# Interface mutations in an antibody Fv designed against RuvA

The target is the Holliday junction branch migration complex subunit RuvA from Brevibacterium.

Target sequence: MIRYLEGTVHTVSANSLTVVTSGVGREVFVTPAVAGRVRTGSEVALHTELIVREDALTLYGFDTPSELKLFSTLLGANGVGPKLALAILSVLSPDQVYGAISDNTPKVLTAVPGVGPKVAAKLIVDLQGKVPATSAVPSSGAGPASAEVVQALVGLGWKEATAIKAVEAVAPEMGQASVADMLKAALRELGGSR

Starting Fv, numbered sequentially along each chain: VH: EVQLVQSGAEVKKPGASVKVSCKASGYTFTKYNMHWVRQAPGQGLEWIGYIYPGSGGTTYRRKFQGRVTMTADTSTSTVYMELSSLRSEDTAVYYCARLNFKLGDSWAFDYWGQGTLVTVSS VL: DVQVTQSPSSLSASVGDRVTITCRSSQSLLYSDGYNALSWYLHKPGKAPQLLIYEASTRASGVPDRFSGSGSGTDFTLTISSLQPEDFATYYCQQDRGETYTFGQGTKVEIK

Predicted complex (target, then binder):
Amino acid sequence: MIRYLEGTVHTVSANSLTVVTSGVGREVFVTPAVAGRVRTGSEVALHTELIVREDALTLYGFDTPSELKLFSTLLGANGVGPKLALAILSVLSPDQVYGAISDNTPKVLTAVPGVGPKVAAKLIVDLQGKVPATSAVPSSGAGPASAEVVQALVGLGWKEATAIKAVEAVAPEMGQASVADMLKAALRELGGSR
Amino acid sequence: EVQLVQSGAEVKKPGASVKVSCKASGYTFTKYNMHWVRQAPGQGLEWIGYIYPGSGGTTYRRKFQGRVTMTADTSTSTVYMELSSLRSEDTAVYYCARLNFKLGDSWAFDYWGQGTLVTVSS
Amino acid sequence: DVQVTQSPSSLSASVGDRVTITCRSSQSLLYSDGYNALSWYLHKPGKAPQLLIYEASTRASGVPDRFSGSGSGTDFTLTISSLQPEDFATYYCQQDRGETYTFGQGTKVEIK
């Protein structure tokens, strides 16, 4: 219905923005990270989903198509409403959620307020087979730092597949490096072609 | 019936590595996490980490990061734990244990291997 | 790190006695969906540990009803209503709320 919204920020709250487009202000529920990086007068562009209920139309917005896709996928899981789906994306990136499902690590999901063991187990079962193939980070020989570096590169604007390839290229030489050091090496790997 | 059968006792010198196996039967090997827990003489139980055989994904306790490697062979339904740079304090009985978290209720180690004694002595 | 501490460290009892072991967590083990992330195990020398109780109070399959678990949040209790000869062992509580799977130091139940 409404899949994209751009405009000028009129009002910022803890978990929502009012975005003005051609004189029309729309309230968009967002993560704290999105709310924290904008101010009144900022230009913003969000990937959105309109949630239609009998008595309400509610707009949810995200920085990336990947976040929006995960939001929509989470709503397909039994017992997960828009508020809980937003809470998950407020704590975890799409790659963290997909990694937890792919590697059967429900403790990653239980870091989210409102997600206990029962909800986490349900999410893993309901979302199996819906995990994008490219969400798997380098598995053999790669440590937790590799997954964080891939997410950082995606956050900087690189495609996930490109980020994975860059990390795979440098990880064998840097198996005990910090996230910061591995990110620098991966950025050098990518640096000539941005 | 679920069974976890571990390899036999090992005696190693300091600085060596040991590789303990755990063969699973009686359930779908790739759908459950396999954990490793050890008990040093006169000590309590200490968690080491786990592997998910379905993906090969691993999680290690920070204390063991860099010294432990877990692998799974799905064709034999066997998990391996390798511990390197052995010290005398690594002398312990090592157990594999299946984590059961089925839909609904339970995160608990419901089946355990018989244990493998690893002795590190000069 | 979430730590769990058992009390007592050891106890002596006779067959037929009621035994109570406590486990205290440094942080609440209660999830917002009502799950208490605490389990109890029995361990005898030369044998594998055996699951007794999970989710604070649910008996594992095949565990006799003389074993019961109670408590929530930070304070948990294992009760053996009438101690049997096979119950002389070391008992461990184990939390799974934190990033790690931490065991208590153990409670040794000995023949008086």
């Amino acid at each position: 219905m409404i899949r994209y919204l751009e405009g000028t920020v009129h009002t910022v709250s803890a978990n929502s923005l009012t975005v003005v487009t051609s004189g029309v202000g729309r309230e968009v529920f967002v993560t704290p990270a999105v709310a924290g990086r904008v101010r009144t007068g900022s230009e913003v562009a969000l990937h959105t989903e309109l949630i239609v209920r009998e008595d309400a139309l509610t707009l949810y917005g995200f920085d990336t198509p990947s976040e929006l896709k995960l939001f929509s996928t989470l709503l397909g899981a039994n017992g997960v409403g828009p508020k809980l789906a937003l809470a998950i994306l407020s704590v975890l990136s799409p790659d963290q959620v997909y990694g937890a499902i792919s590697d059967n690590t429900p403790k990653v999901l239980t870091a989210v307020p409102g997600v206990g063991p029962k909800v986490a187990a349900k999410l893993i079962v309901d979302l199996q087979g819906k995990v994008p193939a490219t969400s798997a980070v380098p598995s053999s020989g790669a440590g937790p730092a590799s997954a964080e570096v891939v997410q950082a590169l995606v956050g900087l604007g690189w495609k996930e597949a490109t980020a994975i390839k860059a990390v795979e290229a440098v990880a064998p030489e840097m198996g005990q490096a910090s996230v910061a050091d591995m990110l620098k090496a991966a950025l050098r790997e990518l640096g000539g072609s941005r | 019936e679920v069974q976890l059968v571990q390899s036999g006792a090992e005696v190693k010198k300091p600085g060596a590595s040991v590789k303990v196996s755990c063969k699973a039967s009686g359930y779908t090997f790739t759908k459950y996490n396999m954990h490793w827990v050890r008990q040093a003489p006169g000590q309590g139980l200490e968690w080491i980490g786990y592997i998910y055989p379905g993906s090969g994904g691993t999680t290690y306790r920070r204390k063991f990061q860099g010294r432990v490697t877990m692998t799974a062979d799905t064709s034999t339904s066997t998990v391996y734990m390798e511990l390197s740079s052995l010290r005398s304090e690594d002398t312990a009985v090592y157990y594999c244990a299946r984590l059961n978290f089925k839909l609904g209720d339970s995160w608990a180690f419901d089946y355990w291997g018989q244990g493998t004694l690893v002795t590190v002595s000069s | 790190d979430v730590q769990v501490t058992q009390s007592p460290s050891s106890l002596s009892a006779s067959v037929g006695d009621r035994v109570t072991i406590t486990c205290r967590s440094s942080q609440s083990l209660l999830y917002s969906d009502g799950y208490n992330a605490l389990s109890w195990y029995l361990h005898k020398p030369g044998k594998a540990p055996q699951l007794l109780i999970y989710e604070a109070s649910t008996r594992a399959s095949g565990v006799p009803d003389r074993f019961s678990g109670s408590g929530s949040g930070t304070d948990f209790t294992l009760t053996i209503s009438s101690l049997q000869p096979e119950d002389f062992a070391t008992y461990y509580c184990q939390q799974d709320r934190g990033e790690t799977y931490t065991f208590g130091q153990g409670t040794k139940v000995e023949i008086k």

All structures and binding effects below are computational predictions, and none has been measured.

## 1. VL Y35I

Against the starting design, which is the first reference, VL Y35I is predicted to bind far more weakly. The CDR-L1 tyrosine rests against target P117, whereas the mutant cannot be placed reliably on the target. Aromatic rings pack well on proline, and a shorter, branched isoleucine probably cannot supply the same surface.

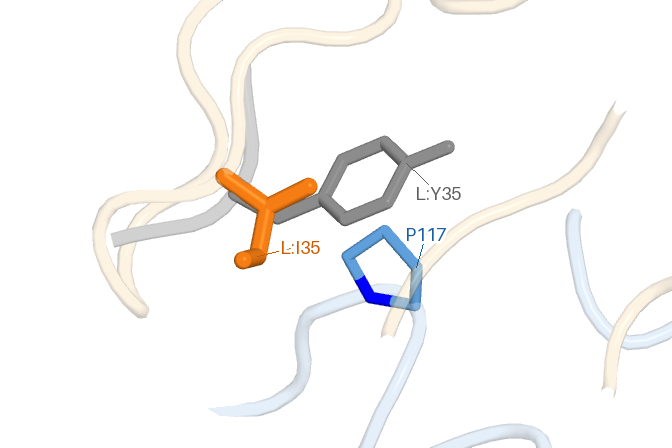
VL Y35I beside target P117, with the old side chain in gray, the new one in orange and the target in blue. In every panel, a dashed line is a polar contact in that particular model; the discussion ignores those that don't recur across predictions.

## 2. VH Y52F

The result for VH Y52F is that predicted binding holds about steady. In CDR-H2, phenylalanine keeps the tyrosine's packing against target D103 and N104 and also reaches S102. The hydroxyl therefore appears dispensable. The reference is unchanged.

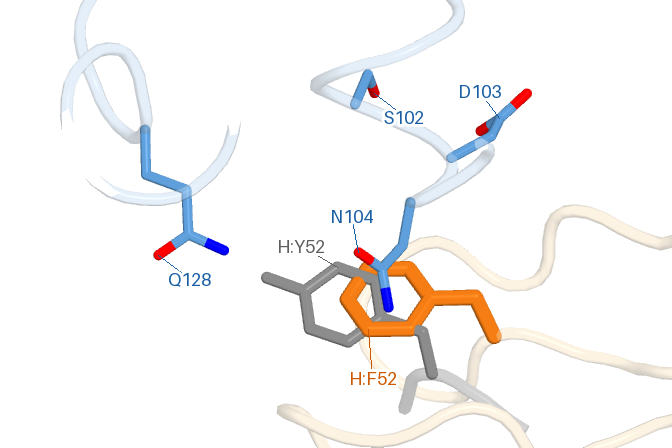
VH Y52F with target S102, D103, N104 and Q128.

## 3. VH N33Q and VL Y31S

When VH N33Q and VL Y31S modify the Fv, its predicted affinity falls sharply. In the reference, VH N33 of CDR-H1 hydrogen-bonds to the side chain and backbone of target N104. VL Y31 of CDR-L1 hydrogen-bonds to target T110 and covers T110, G116 and P117. The mutant has no dependable binding geometry. A longer amide could misalign the bonds and serine could leave a gap, but the effects cannot be separated.

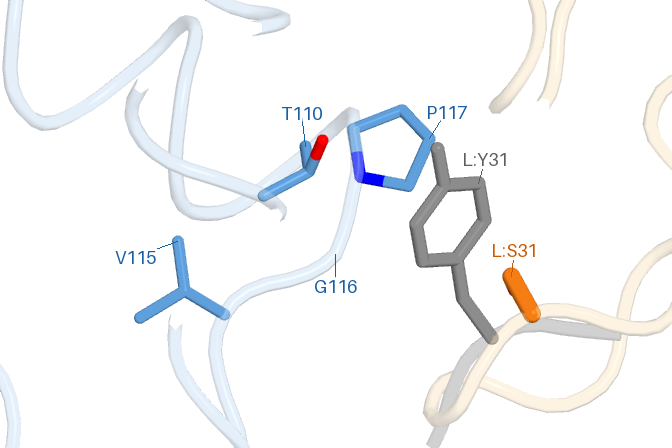
VL Y31S with target T110, V115, G116 and P117.

## 4. VL Y31I and VL Y35V

Compared with the reference, the mutant carrying VL Y31I and Y35V is expected to bind much more weakly. It removes both CDR-L1 rings from target P117, along with the hydroxyl that bonds to T110, and its position on the target is uncertain. As with VL Y35I, hydrophobic character alone seems a poor substitute for tyrosine's shape and reach.

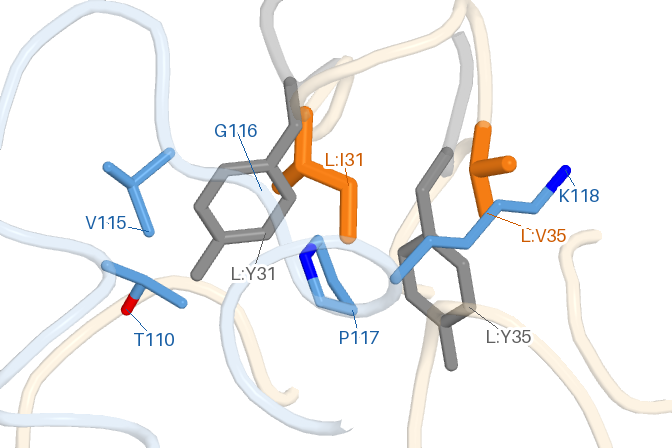
VL Y31I and Y35V, overlaid on the reference pose, with target T110 and V115 to K118.

## 5. VH S55D and VL Y31L

For VH S55D with VL Y31L, the finding is that modelled binding deteriorates severely. VH S55 in CDR-H2 hydrogen-bonds to target D103, so aspartate could bring like charges together. Leucine at VL 31 lacks the ring and hydroxyl used around target T110 and P117. No trustworthy pose emerges, and either mutation could be responsible.

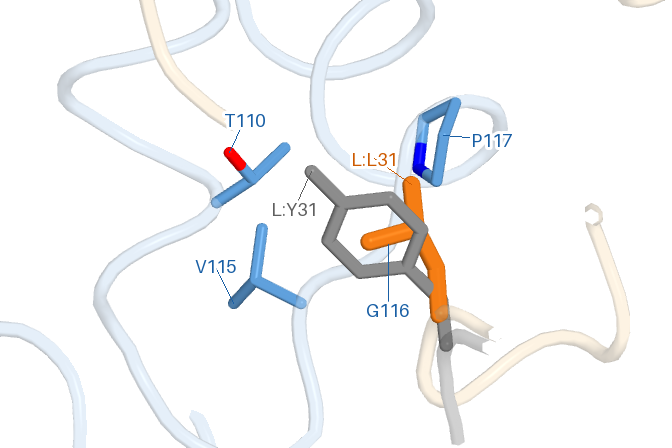
VL Y31L, overlaid on the reference pose, with target T110, V115, G116 and P117.

## 6. VH G57H

With VH G57H in place, computed affinity rises. The CDR-H2 glycine only grazes target D103, while histidine packs against both D103 and T105. Elsewhere, VH Y50 gives up its contact with target T105 and VL Y35 gains one with K118. The polar ring plausibly fills unused space beside these polar target residues. This mutant becomes the reference.

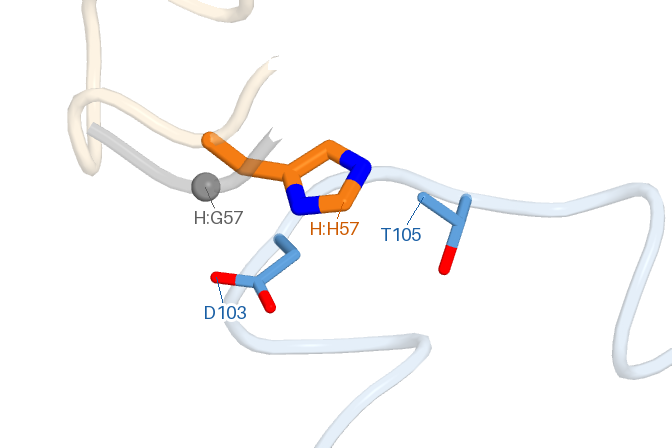
VH G57H with target D103 and T105.

## 7. VH Y52V and VL Y35G

Relative to the new reference, the VH Y52V and VL Y35G mutant is predicted to bind far more weakly. Valine retains target D103 but loses N104, and glycine leaves P117 and K118. Also lost are the bond from VH N33 to the target N104 side chain, VH H57 packing against T105, and the salt bridge from VL E55 to K118. New contacts, including VH F101 with target I124, do not compensate. Removing both rings seems to unsettle the wider interface.

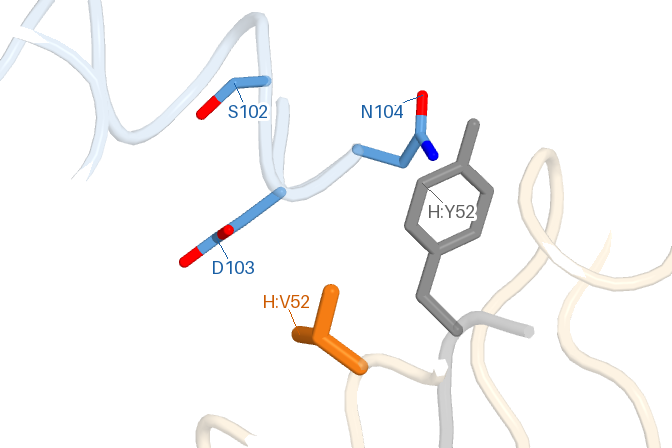
VH Y52V with target S102, D103 and N104.

## 8. VH Y52F and VH K102P

The outcome of VH Y52F with K102P is that predicted binding improves. VH F52 keeps the contacts with target D103 and N104. In CDR-H3, a lysine with no persistent contact gives way to a proline lying against target A121, I124 and V125, while neighbouring VH F101 trades target N104 for A120.

Because Y52F alone is about neutral in the starting design, proline is the likelier source of the gain, although it is not tested alone. Its compact ring suits this nonpolar helical face and may stiffen the loop. Both mutations are carried forward.

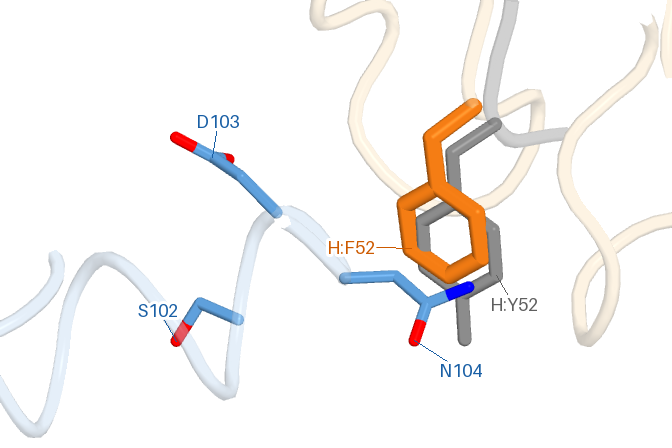
VH Y52F beside target S102, D103 and N104.

## 9. VH D105E and VH W107M

VH D105E and W107M alter CDR-H3, and expected affinity rises. The aspartate has no stable target contact, but the longer glutamate reaches target A121. Tryptophan in this reference packs only against target P117, whereas methionine meets both P106 and P117. Extra reach and a flexible nonpolar chain may each improve the fit, though their shares are unknown. The double mutant becomes the reference.

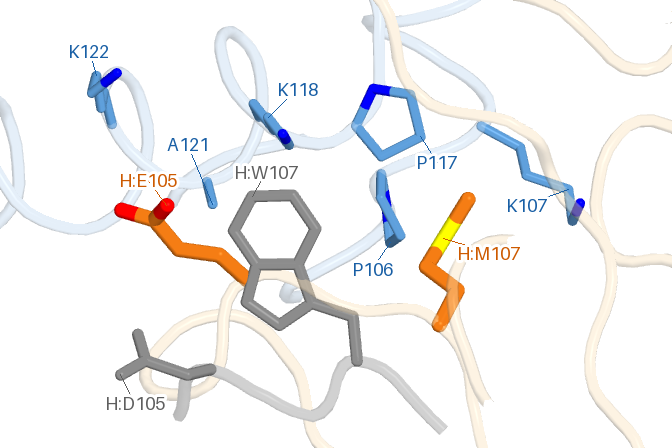
VH W107M and D105E with target P106, K107, P117, K118, A121 and K122.

## 10. VL D33N

Set against the reference, VL D33N is predicted to bind more weakly. The CDR-L1 aspartate sits against target G116 and hydrogen-bonds to the backbone of K118 and V119. Asparagine loses these bonds and only brushes G116, although VL S32 gains a bond to the target G114 backbone. Backbone NH groups are exposed at the start of a helix, which probably explains the preference for a carboxylate here.

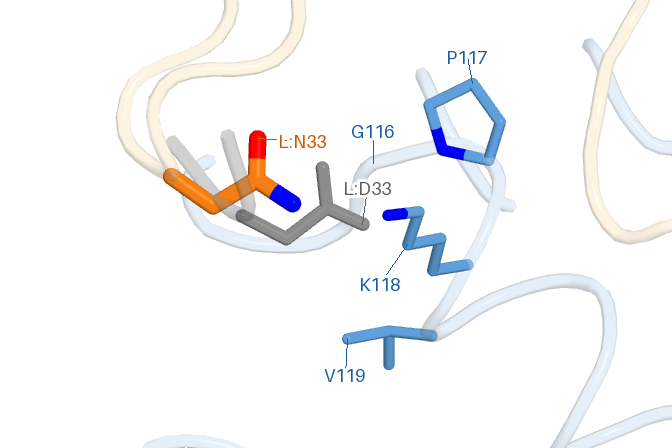
VL D33N with target G116, P117, K118 and V119.

## 11. VH F52L

For VH F52L, the result is that computed binding deteriorates. Leucine still touches target D103 and N104, so the contact partners do not explain the decline. A preference for a flat aromatic face would fit the similar behaviour of tyrosine and phenylalanine, as well as the poor prediction for the mutant containing VH V52.

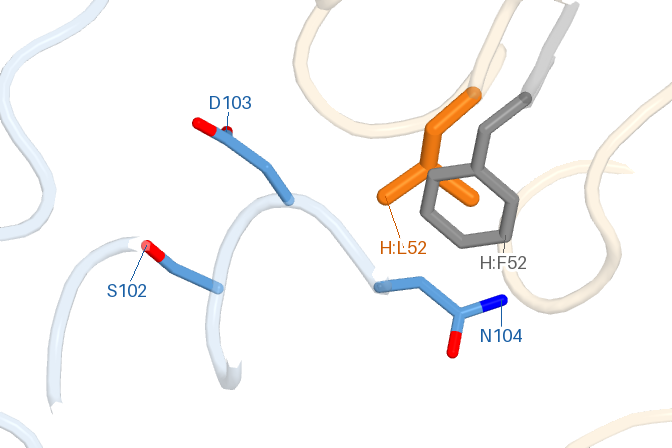
VH F52L with target S102, D103 and N104.

## 12. VH M107F and VL Y101L

When the Fv takes VH M107F and VL Y101L, its modelled affinity stays about level. Phenylalanine preserves methionine's contacts with target P106 and P117. In CDR-L3, leucine loses the tyrosine's packing against target K107, but VL D96 forms a salt bridge to that lysine. This and other new contacts may offset the loss. Neither mutation is retained.

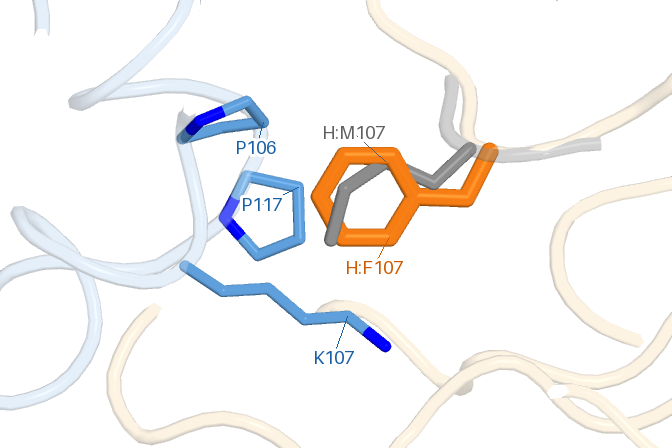
VH M107F with target P106, K107 and P117.

## 13. VL Y31K and VL R97K

Versus the reference, the VL Y31K and R97K mutant is expected to bind far more weakly. VL K31 hydrogen-bonds to the target T110 backbone but loses the ring's packing across T110, G116 and P117. The salt bridge between VL E55 and target K118 also disappears. At VL 97 in CDR-L3, either residue makes only marginal contact with target K107, so the missing tyrosine is the more probable cause.

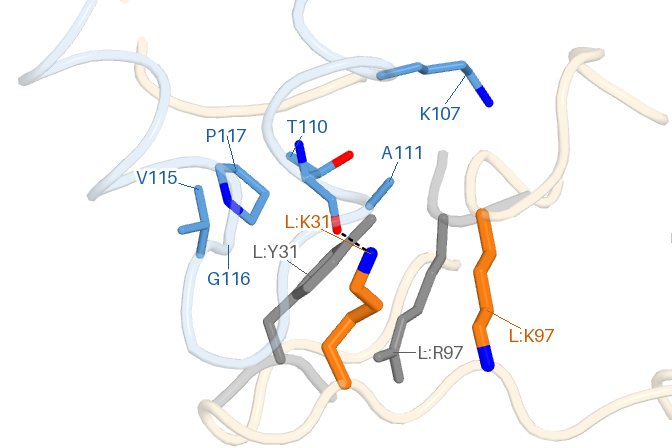
VL Y31K and R97K with target K107, T110, A111 and V115 to P117.

## 14. VL S32I and VL Y101F

The finding for VL S32I with Y101F is that predicted binding is essentially unchanged. In CDR-L1, isoleucine packs against target G114, which serine only skims. Phenylalanine keeps the CDR-L3 contact with target K107, suggesting that this packing needs no hydroxyl. VH K31 gains a hydrogen bond to target Q128 and VH M107 reaches K107, without evident net benefit. The reference stands.

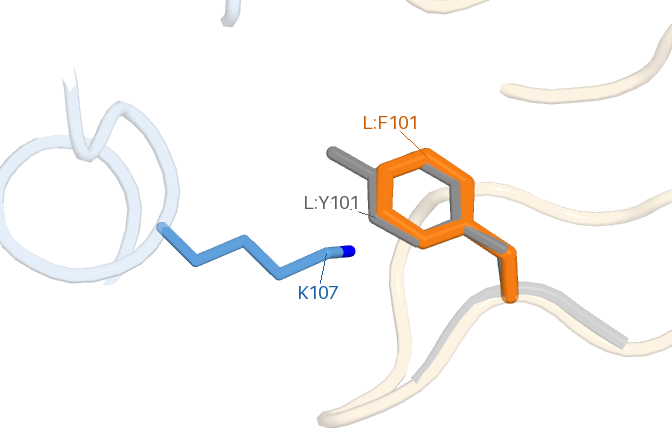
VL Y101F beside target K107, with the reference Fv overlaid on the mutant pose.

## Final design and target preferences

The best design is mutant 9, which carries VH Y52F, G57H, K102P, D105E and W107M with an unchanged VL. It is predicted to bind far better than the starting Fv, and its interface is modelled with confidence.

Final Fv: VH: EVQLVQSGAEVKKPGASVKVSCKASGYTFTKYNMHWVRQAPGQGLEWIGYIFPGSGHTTYRRKFQGRVTMTADTSTSTVYMELSSLRSEDTAVYYCARLNFPLGESMAFDYWGQGTLVTVSS VL: DVQVTQSPSSLSASVGDRVTITCRSSQSLLYSDGYNALSWYLHKPGKAPQLLIYEASTRASGVPDRFSGSGSGTDFTLTISSLQPEDFATYYCQQDRGETYTFGQGTKVEIK

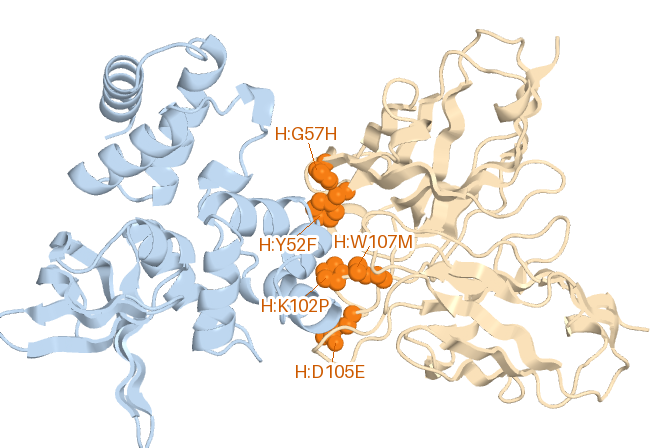
The final complex, with the target in pale blue, the Fv in pale orange and the side chains that differ from the start as orange spheres.

Around target T110 and G116 to V119, the predictions favor tyrosines at VL 31 and 35 against P117, and aspartate at VL 33 facing the start of the helix. VL E55 adds a salt bridge to target K118. The case for VL Y31 is consistent but rests on double mutants.

At target D103 to T105, they favor an aromatic ring at VH 52 and histidine at VH 57, with the small polar VH N33 and S55 supplying hydrogen bonds. The nonpolar target surface formed by P106, P117, A120, A121, I124 and V125 suits VH F101, P102 and a hydrophobic residue such as methionine at VH 107, with VH E105 alongside. Target K107 is held by the backbone of VL D96 and G98, while VL 32 and 101 appear tolerant in the pairs tested.

The predictions argue against replacing the rings at VL 31, VL 35 or VH 52 with small or aliphatic residues, and against neutralizing VL D33. Lysine at VL 31 and an acid at VH 55, next to target D103, also look unfavorable, though neither is tested alone.